Substitutions in a nanobody against a DUF433 protein

The target is a DUF433 domain-containing protein from an Ignavibacteria bacterium.

Target sequence: MSKVINIDPEIMSGAPVFAGSRVTIKTFFDYLEQGHSIEDFLEGFPSVSREQVLNLLDLARQTLTCKEKLSMIYEDIVR

Starting nanobody, numbered sequentially along the chain: EVQLLESGGGLVQPGGSLRLSCAASGRSISGSDIAWFRQAPGKERELVSEIDNDGKENYADSVKGRFTISRDNSKNTLYLQMNSLKPEDTAVYYCNALVFTRDLDREYWGQGTLVTVSS

Backbone model:
């Protein structure tokens, strides 16, 4: 299974990108926030695969739906 | 819509030089982040060099000192000067553009040009 996220100081000034590309993870979420589909994103950024997007979403789901992991990154959690 | 067309590939002996061109059409590449990638047979595609709109250049370690990226916005063209070529540089070379707009960012690829370094 391919790596999903790459961080390299020589690529996009070290911004997290989809592995094997120069496409930032932020760009993907910006697309969704603007109301575009995953299909629209994949069409616009050929260097990113559907598998990578789905794996990214799975990583996000595991983090955001796990109390322990979420509490490590989200300061506004009611105790 | 942007179309990228690479040219300048061919057969060259070790130690030789080639200059690749990537002609863009459809819109100006001024303000875009542009790069060269390459893919050797049986290997993953790898970043060779990139140049941002401010002219900041980055190179893969394997090509530093031998390859020079440049852009000519008046001709809407990206170049890769390849010197001291080695057999390990044999690959299909691709031009890549990340175009940033007010509406939507997009990535474009060229079709590729083959470079073969062999005696």
């Amino acid at each position: 299974m391919s790596k999903v996220i790459n961080i390299d100081p020589e690529i996009m000034s070290g911004a997290p990108v989809f592995a094997g590309s120069r496409v930032t993870i932020k760009t993907f979420f910006d697309y969704l926030e603007q109301g575009h589909s995953i299909e629209d994103f994949l069409e616009g950024f050929p260097s990113v695969s559907r598998e990578q997007v789905l794996n990214l979403l799975d990583l996000a789901r595991q983090t955001l739906t796990c109390k322990e992991k979420l509490s490590m990154i989200y300061e506004d959690i009611v105790r | 819509e942007v179309q990228l067309l690479e040219s300048g590939g061919g057969l060259v002996q070790p130690g030789g030089s080639l200059r690749l061109s990537c002609a863009a059409s459809g819109r100006s590449i001024s303000g875009s982040d542009i790069a060269w990638f390459r893919q050797a047979p049986g290997k993953e595609r790898e970043l060779v060099s990139e140049i941002d709109n401010d002219g900041k250049e980055n190179y893969a370690d394997s090509v530093k000192g031998r390859f020079t990226i440049s852009r000519d916005n008046s001709k809407n063209t990206l170049y890769l000067q390849m010197n001291s070529l080695k057999p390990e540089d044999t690959a299909v070379y691709y031009c890549n553009a990340l175009v940033f707009t007010r509406d939507l960012d997009r990535e474009y690829w060229g079709q590729g040009t083959l470079v073969t370094v062999s005696s």

All structures and outcomes here are computed predictions, and none has been verified by measurement.

Problem. Say whether R106G, in CDR3 of the starting binder, is predicted to hurt or help binding to the target.

Solution. It hurts, according to the prediction. R106 only grazes the target's Y31, E43, G44 and F45, yet with glycine the binder cannot be placed with confidence. Glycine may make the loop too flexible, though the contacts do not establish this. The starting design remains the current lead, the best so far.

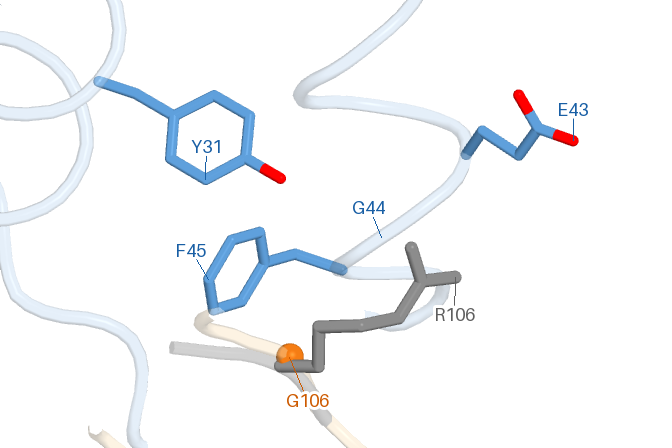
R106G beside target Y31, E43, G44 and F45, with the old side chain gray, the new one orange and target residues blue. Throughout, dashed lines are the polar contacts of just the one model drawn; the description keeps to bonds found in a majority of the models.

Problem. Consider D52L in CDR2. Does it raise, lower or preserve predicted binding?

Solution. It raises predicted binding. D52 has no stable partner, whereas leucine rests against target M12, and the binder's E50 gains contact with target I11. A nonpolar side chain probably suits the greasy methionine better than a charge does. This candidate becomes the current lead.

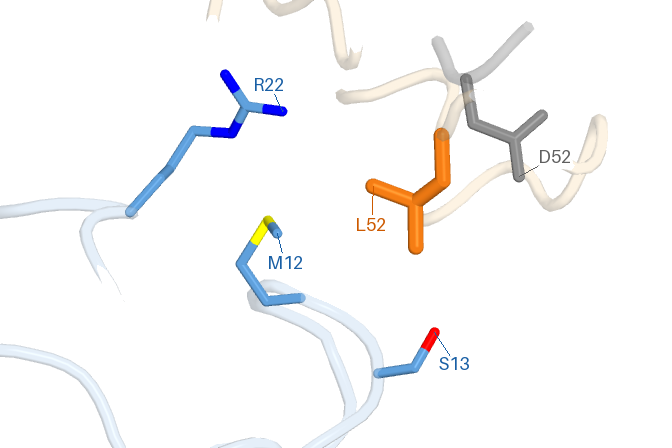
D52L with target M12, S13 and R22.

Problem. Is the F100Q variant, in CDR3, expected to be affinity-enhancing, affinity-reducing or neutral?

Solution. It is expected to enhance affinity. Neither side chain makes lasting contact with the target, although the binder's D33 now meets target M12. The benefit may be indirect, and the contacts leave its cause unclear. F100Q joins the current lead.

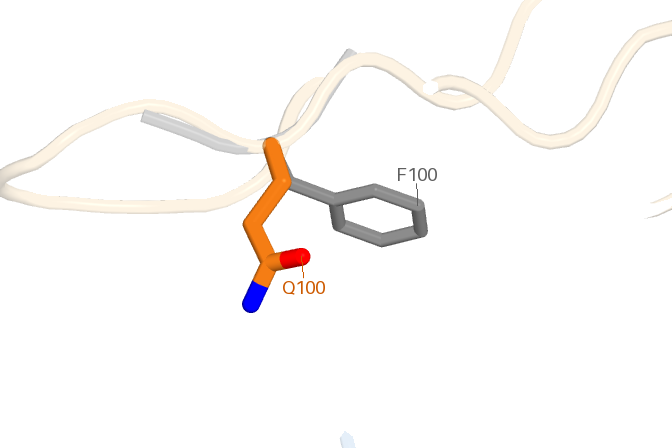
F100Q, with no target residue near enough to be drawn.

Problem. Does E50D, in CDR2, hurt or help in the prediction?

Solution. It hurts predicted binding. E50 touches target I11, hydrogen-bonds to the backbone of target M12 and forms a salt bridge with target R22. Aspartate keeps the bridge and lies against R22, but loses I11 and M12. Being one carbon shorter, it apparently cannot reach them all. E50 stays.

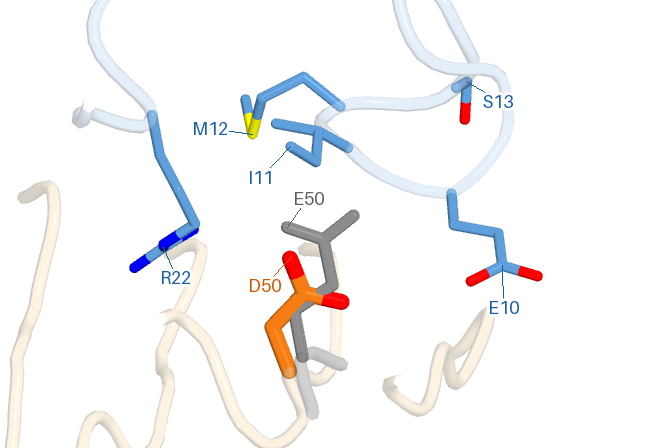
E50D among target E10, I11, M12, S13 and R22.

Problem. Consider K56Y in CDR2 together with D105F in CDR3. Do they raise, lower or preserve predicted binding?

Solution. They lower predicted binding. Either residue at binder position 56 only brushes target S13. F105 keeps the backbone hydrogen bond to target Y31 and adds contact with target F45, but the binder's D33 loses its backbone hydrogen bond with target R22. The setback cannot be assigned to one substitution, and neither is kept.

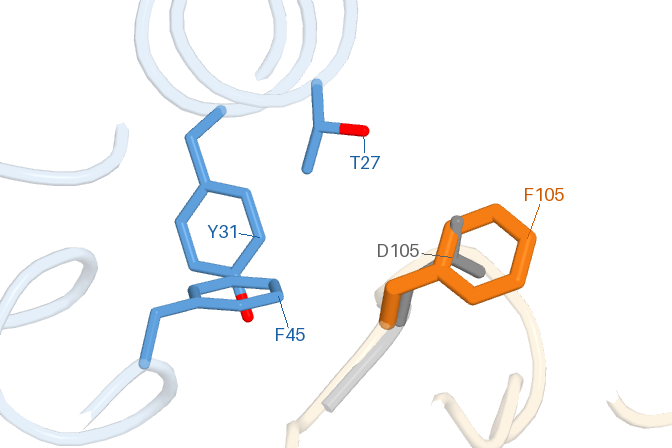
D105F with target T27, Y31 and F45.

Problem. How would you classify D105L alone: predicted to enhance affinity, reduce it or be neutral?

Solution. It is predicted to enhance affinity. Leucine retains the backbone hydrogen bond to target Y31 and leans on target F45, which aspartate does not. Replacing a charge with a hydrocarbon beside an aromatic ring plausibly explains the gain. The current lead takes on D105L.

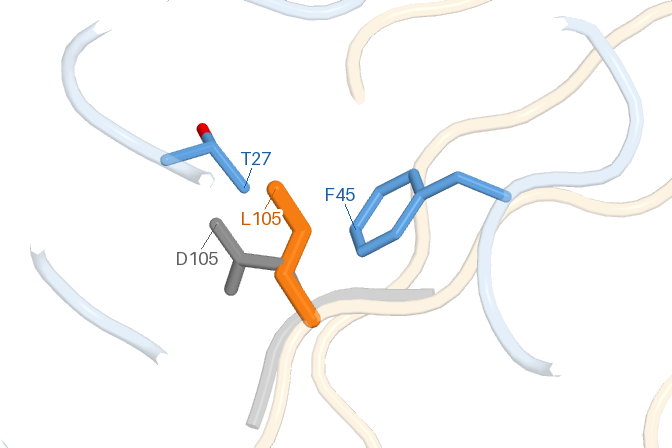
D105L beside target T27 and F45.

Problem. Say whether A35Y, in CDR1, is expected to hurt or help binding.

Solution. It hurts badly in the prediction. Tyrosine lies against target R22, as alanine does, but the binder's D33 loses target M12, and its L47 and E50 lose target I11. The large ring probably crowds this spot and displaces the neighboring contacts. A35 is retained.

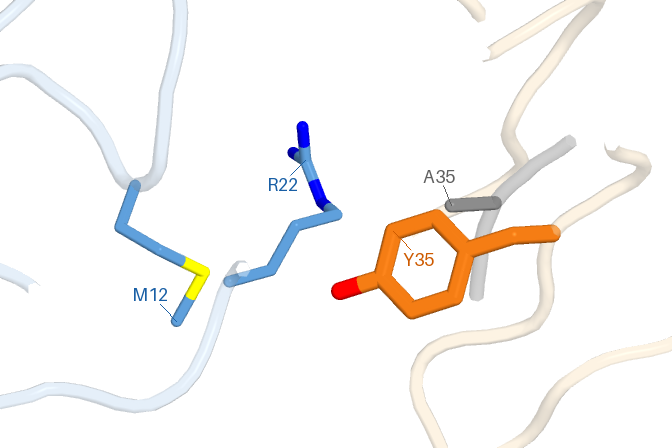
A35Y with target M12 and R22.

Problem. Consider L52W in CDR2. Does predicted binding rise, fall or hold?

Solution. Predicted binding falls sharply. Tryptophan reaches target S13 as well as M12, and the binder's W109 gains target S47. However, the binder's D33, E50 and N58 lose their packing against target M12, I11 and E10, respectively. Position 52 seems to want nonpolar character with limited bulk, and leucine stays.

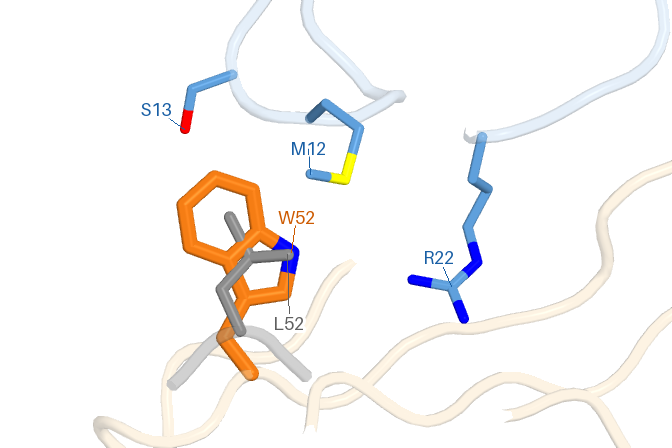
L52W near target M12, S13 and R22.

Problem. Is the E50L variant, in CDR2, predicted to be affinity-enhancing, affinity-reducing or neutral?

Solution. It is predicted to reduce affinity greatly. Leucine cannot form glutamate's salt bridge or side-chain hydrogen bond, and it finds no lasting partner. The binder's D33 and L52 also lose target M12, and its K64 loses a salt bridge with target E10. New contacts from binder N96 to target R22 and binder W109 to target S47 do not compensate. Together with E50D, this suggests that both charge and length matter. The current lead keeps E50.

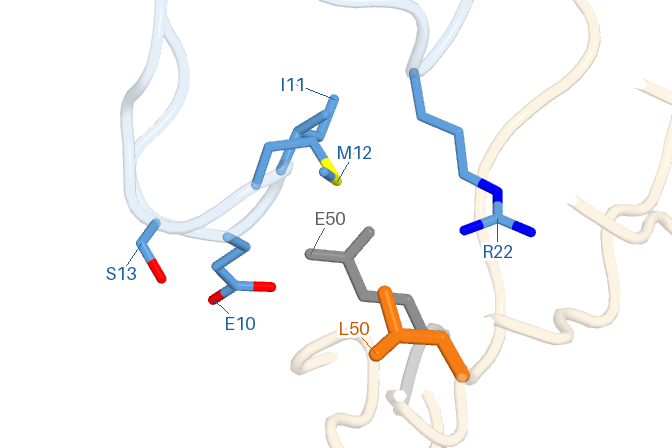
E50L among target E10, I11, M12, S13 and R22.

Problem. Does Y59E, in CDR2, hurt or help predicted binding?

Solution. Neither, as predicted binding is about the same. Tyrosine skims target E10, while the new glutamate has a backbone hydrogen bond with it. Meanwhile, the binder's D33 loses target M12. The gain and loss may offset each other, and Y59E is not adopted.

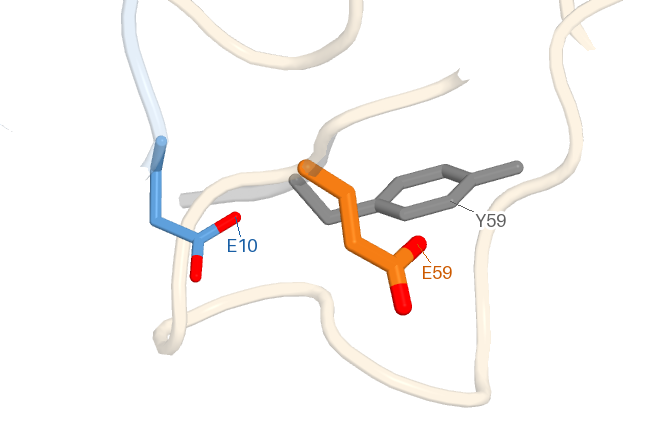
Y59E beside target E10.

Problem. Consider I34L in CDR1 with N58S in CDR2. Do they raise, lower or preserve predicted binding?

Solution. They raise predicted binding. Binder position 34 has only a glancing contact with target R22 before and after. S58 keeps asparagine's contact with target E10 and adds a hydrogen bond to its backbone. A small hydroxyl may fit well here, but neither substitution is tested alone, so the credit belongs to the pair. Both enter the current lead.

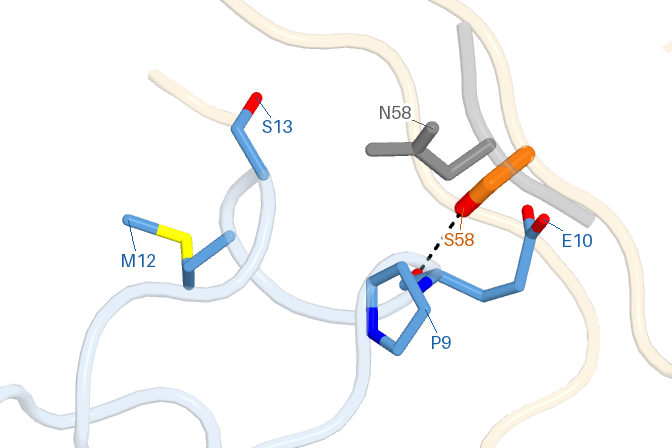
N58S with target P9, E10, M12 and S13.

Problem. Is the variant with N96D and L98F, both in CDR3, expected to be affinity-enhancing, affinity-reducing or neutral?

Solution. It is expected to be roughly neutral. At binder position 96, a hydrogen bond to target R22 becomes a salt bridge. F98 keeps leucine's contacts with target M12, R22 and F45 and extends to V23. The binder's L47 and R106 also gain target R22 and G44, respectively. The contacts do not explain why these additions bring no clear benefit. The current lead is unchanged.

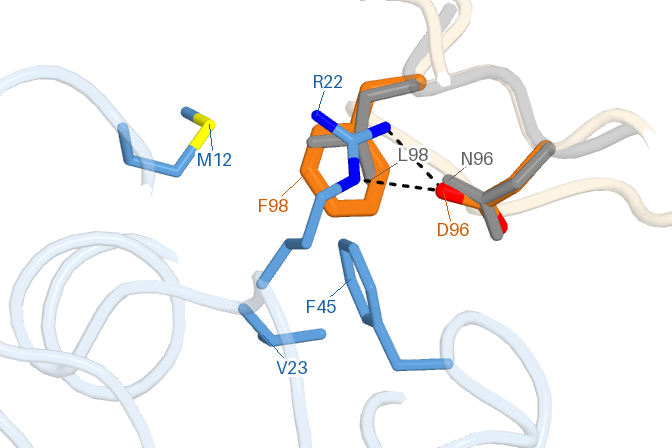
L98F and N96D with target M12, R22, V23 and F45.

Problem. Say whether E57I, in CDR2, is predicted to hurt or help binding.

Solution. Neither, with little change in predicted binding. Neither glutamate nor isoleucine holds a contact with the target, so the new nonpolar surface presumably has nothing to cover. E57 stays.

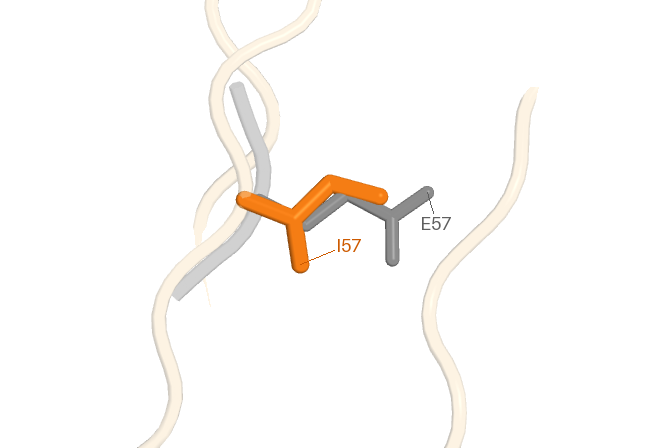
E57I, with no target residue within drawing range.

Problem. Consider L98F with L105F, both in CDR3. Do they raise, lower or preserve predicted binding?

Solution. They roughly preserve predicted binding. F98 again adds target V23, while F105 keeps the backbone hydrogen bond to target Y31 but gives up target F45. The binder's L47 gains packing against target R22, and its E50 against target M12 and R22. The rings seem tolerated as a pair but offer no net advantage, so both leucines remain.

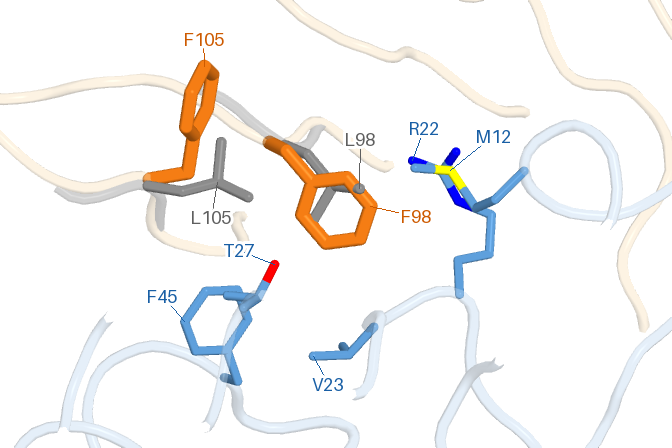
L98F and L105F with target M12, R22, V23, T27 and F45.

Problem. How would you classify D103G, in CDR3: predicted to enhance affinity, reduce it or be neutral?

Solution. It is predicted to be about neutral. Aspartate and glycine both make only marginal contact with target Q34, which suggests that this side chain contributes little. The current lead keeps D103.

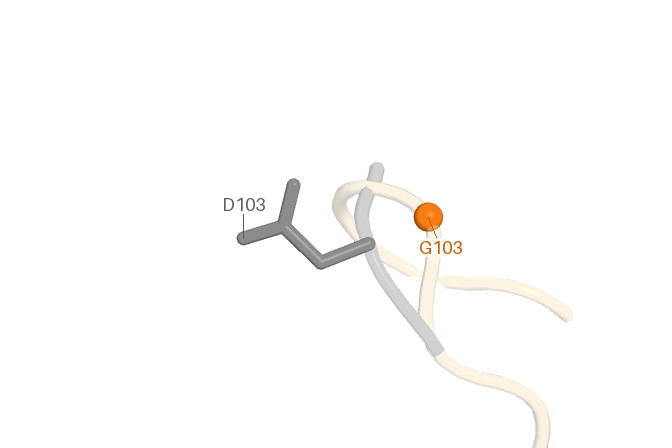
D103G, with no target residue close enough to appear.

Problem. Do L34W in CDR1 and L98D in CDR3 together hurt or help predicted binding?

Solution. They hurt predicted binding severely. W34, like leucine, only grazes target R22. D98 gives up leucine's packing against target M12, R22 and F45, leaving just a faint touch on M12. The binder's D33 loses target M12 and its backbone hydrogen bond with target R22, and binder W109 loses target P46, although binder R106 gains target G44. A charge may suit this largely nonpolar site poorly, but the bulky tryptophan could also be responsible. Neither is kept.

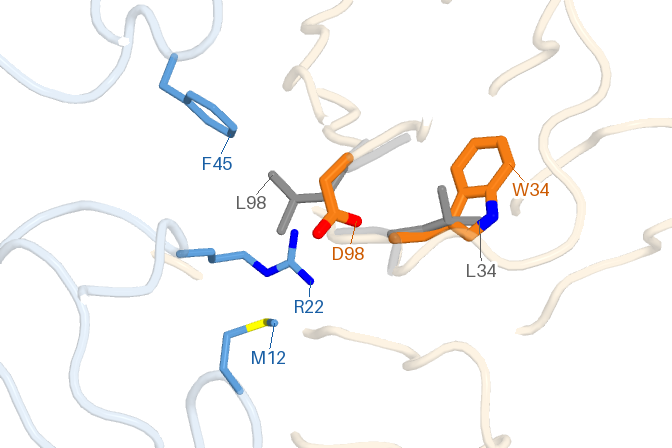
L98D and L34W with target M12, R22 and F45.

The best design overall carries I34L, D52L, N58S, F100Q and D105L. It is predicted to bind far better than the starting nanobody, with a confidently modelled interface.

Final sequence: EVQLLESGGGLVQPGGSLRLSCAASGRSISGSDLAWFRQAPGKERELVSEILNDGKESYADSVKGRFTISRDNSKNTLYLQMNSLKPEDTAVYYCNALVQTRDLLREYWGQGTLVTVSS

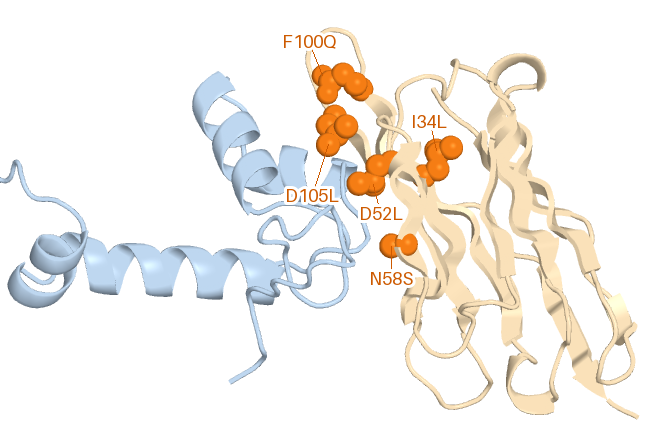
The final complex, with the target pale blue, the binder pale orange and side chains that differ from the start as orange spheres.

The predictions favor a binder that surrounds target R22 and the loop from E10 to M12. Binder position 50 does best with glutamate, which pairs with the arginine while reaching that loop. A small alanine at 35 and a medium-sized nonpolar leucine at 52 appear to let these contacts form. The binder's D33, F37 and N96 also meet R22, and its L47 meets target I11. Serine at 58, favored together with leucine at 34, bonds to the backbone of target E10.

Around target Y31 and F45, the predictions favor nonpolar side chains. Binder L98 spans target M12, R22 and F45, L105 covers F45, and L104 rests against target Y31 and H36. The binder's E107 hydrogen-bonds to target G44 and S47, and its W109 lies on target P46, though L104, E107 and W109 are never varied. Glutamine is preferred to phenylalanine at binder position 100 despite having no steady contact.

The predictions argue against large rings at binder positions 35 and 52, a shorter or nonpolar residue at 50, glycine at 106, and W34 combined with D98. They favor additions that leave the contacts around target M12 and R22 in place.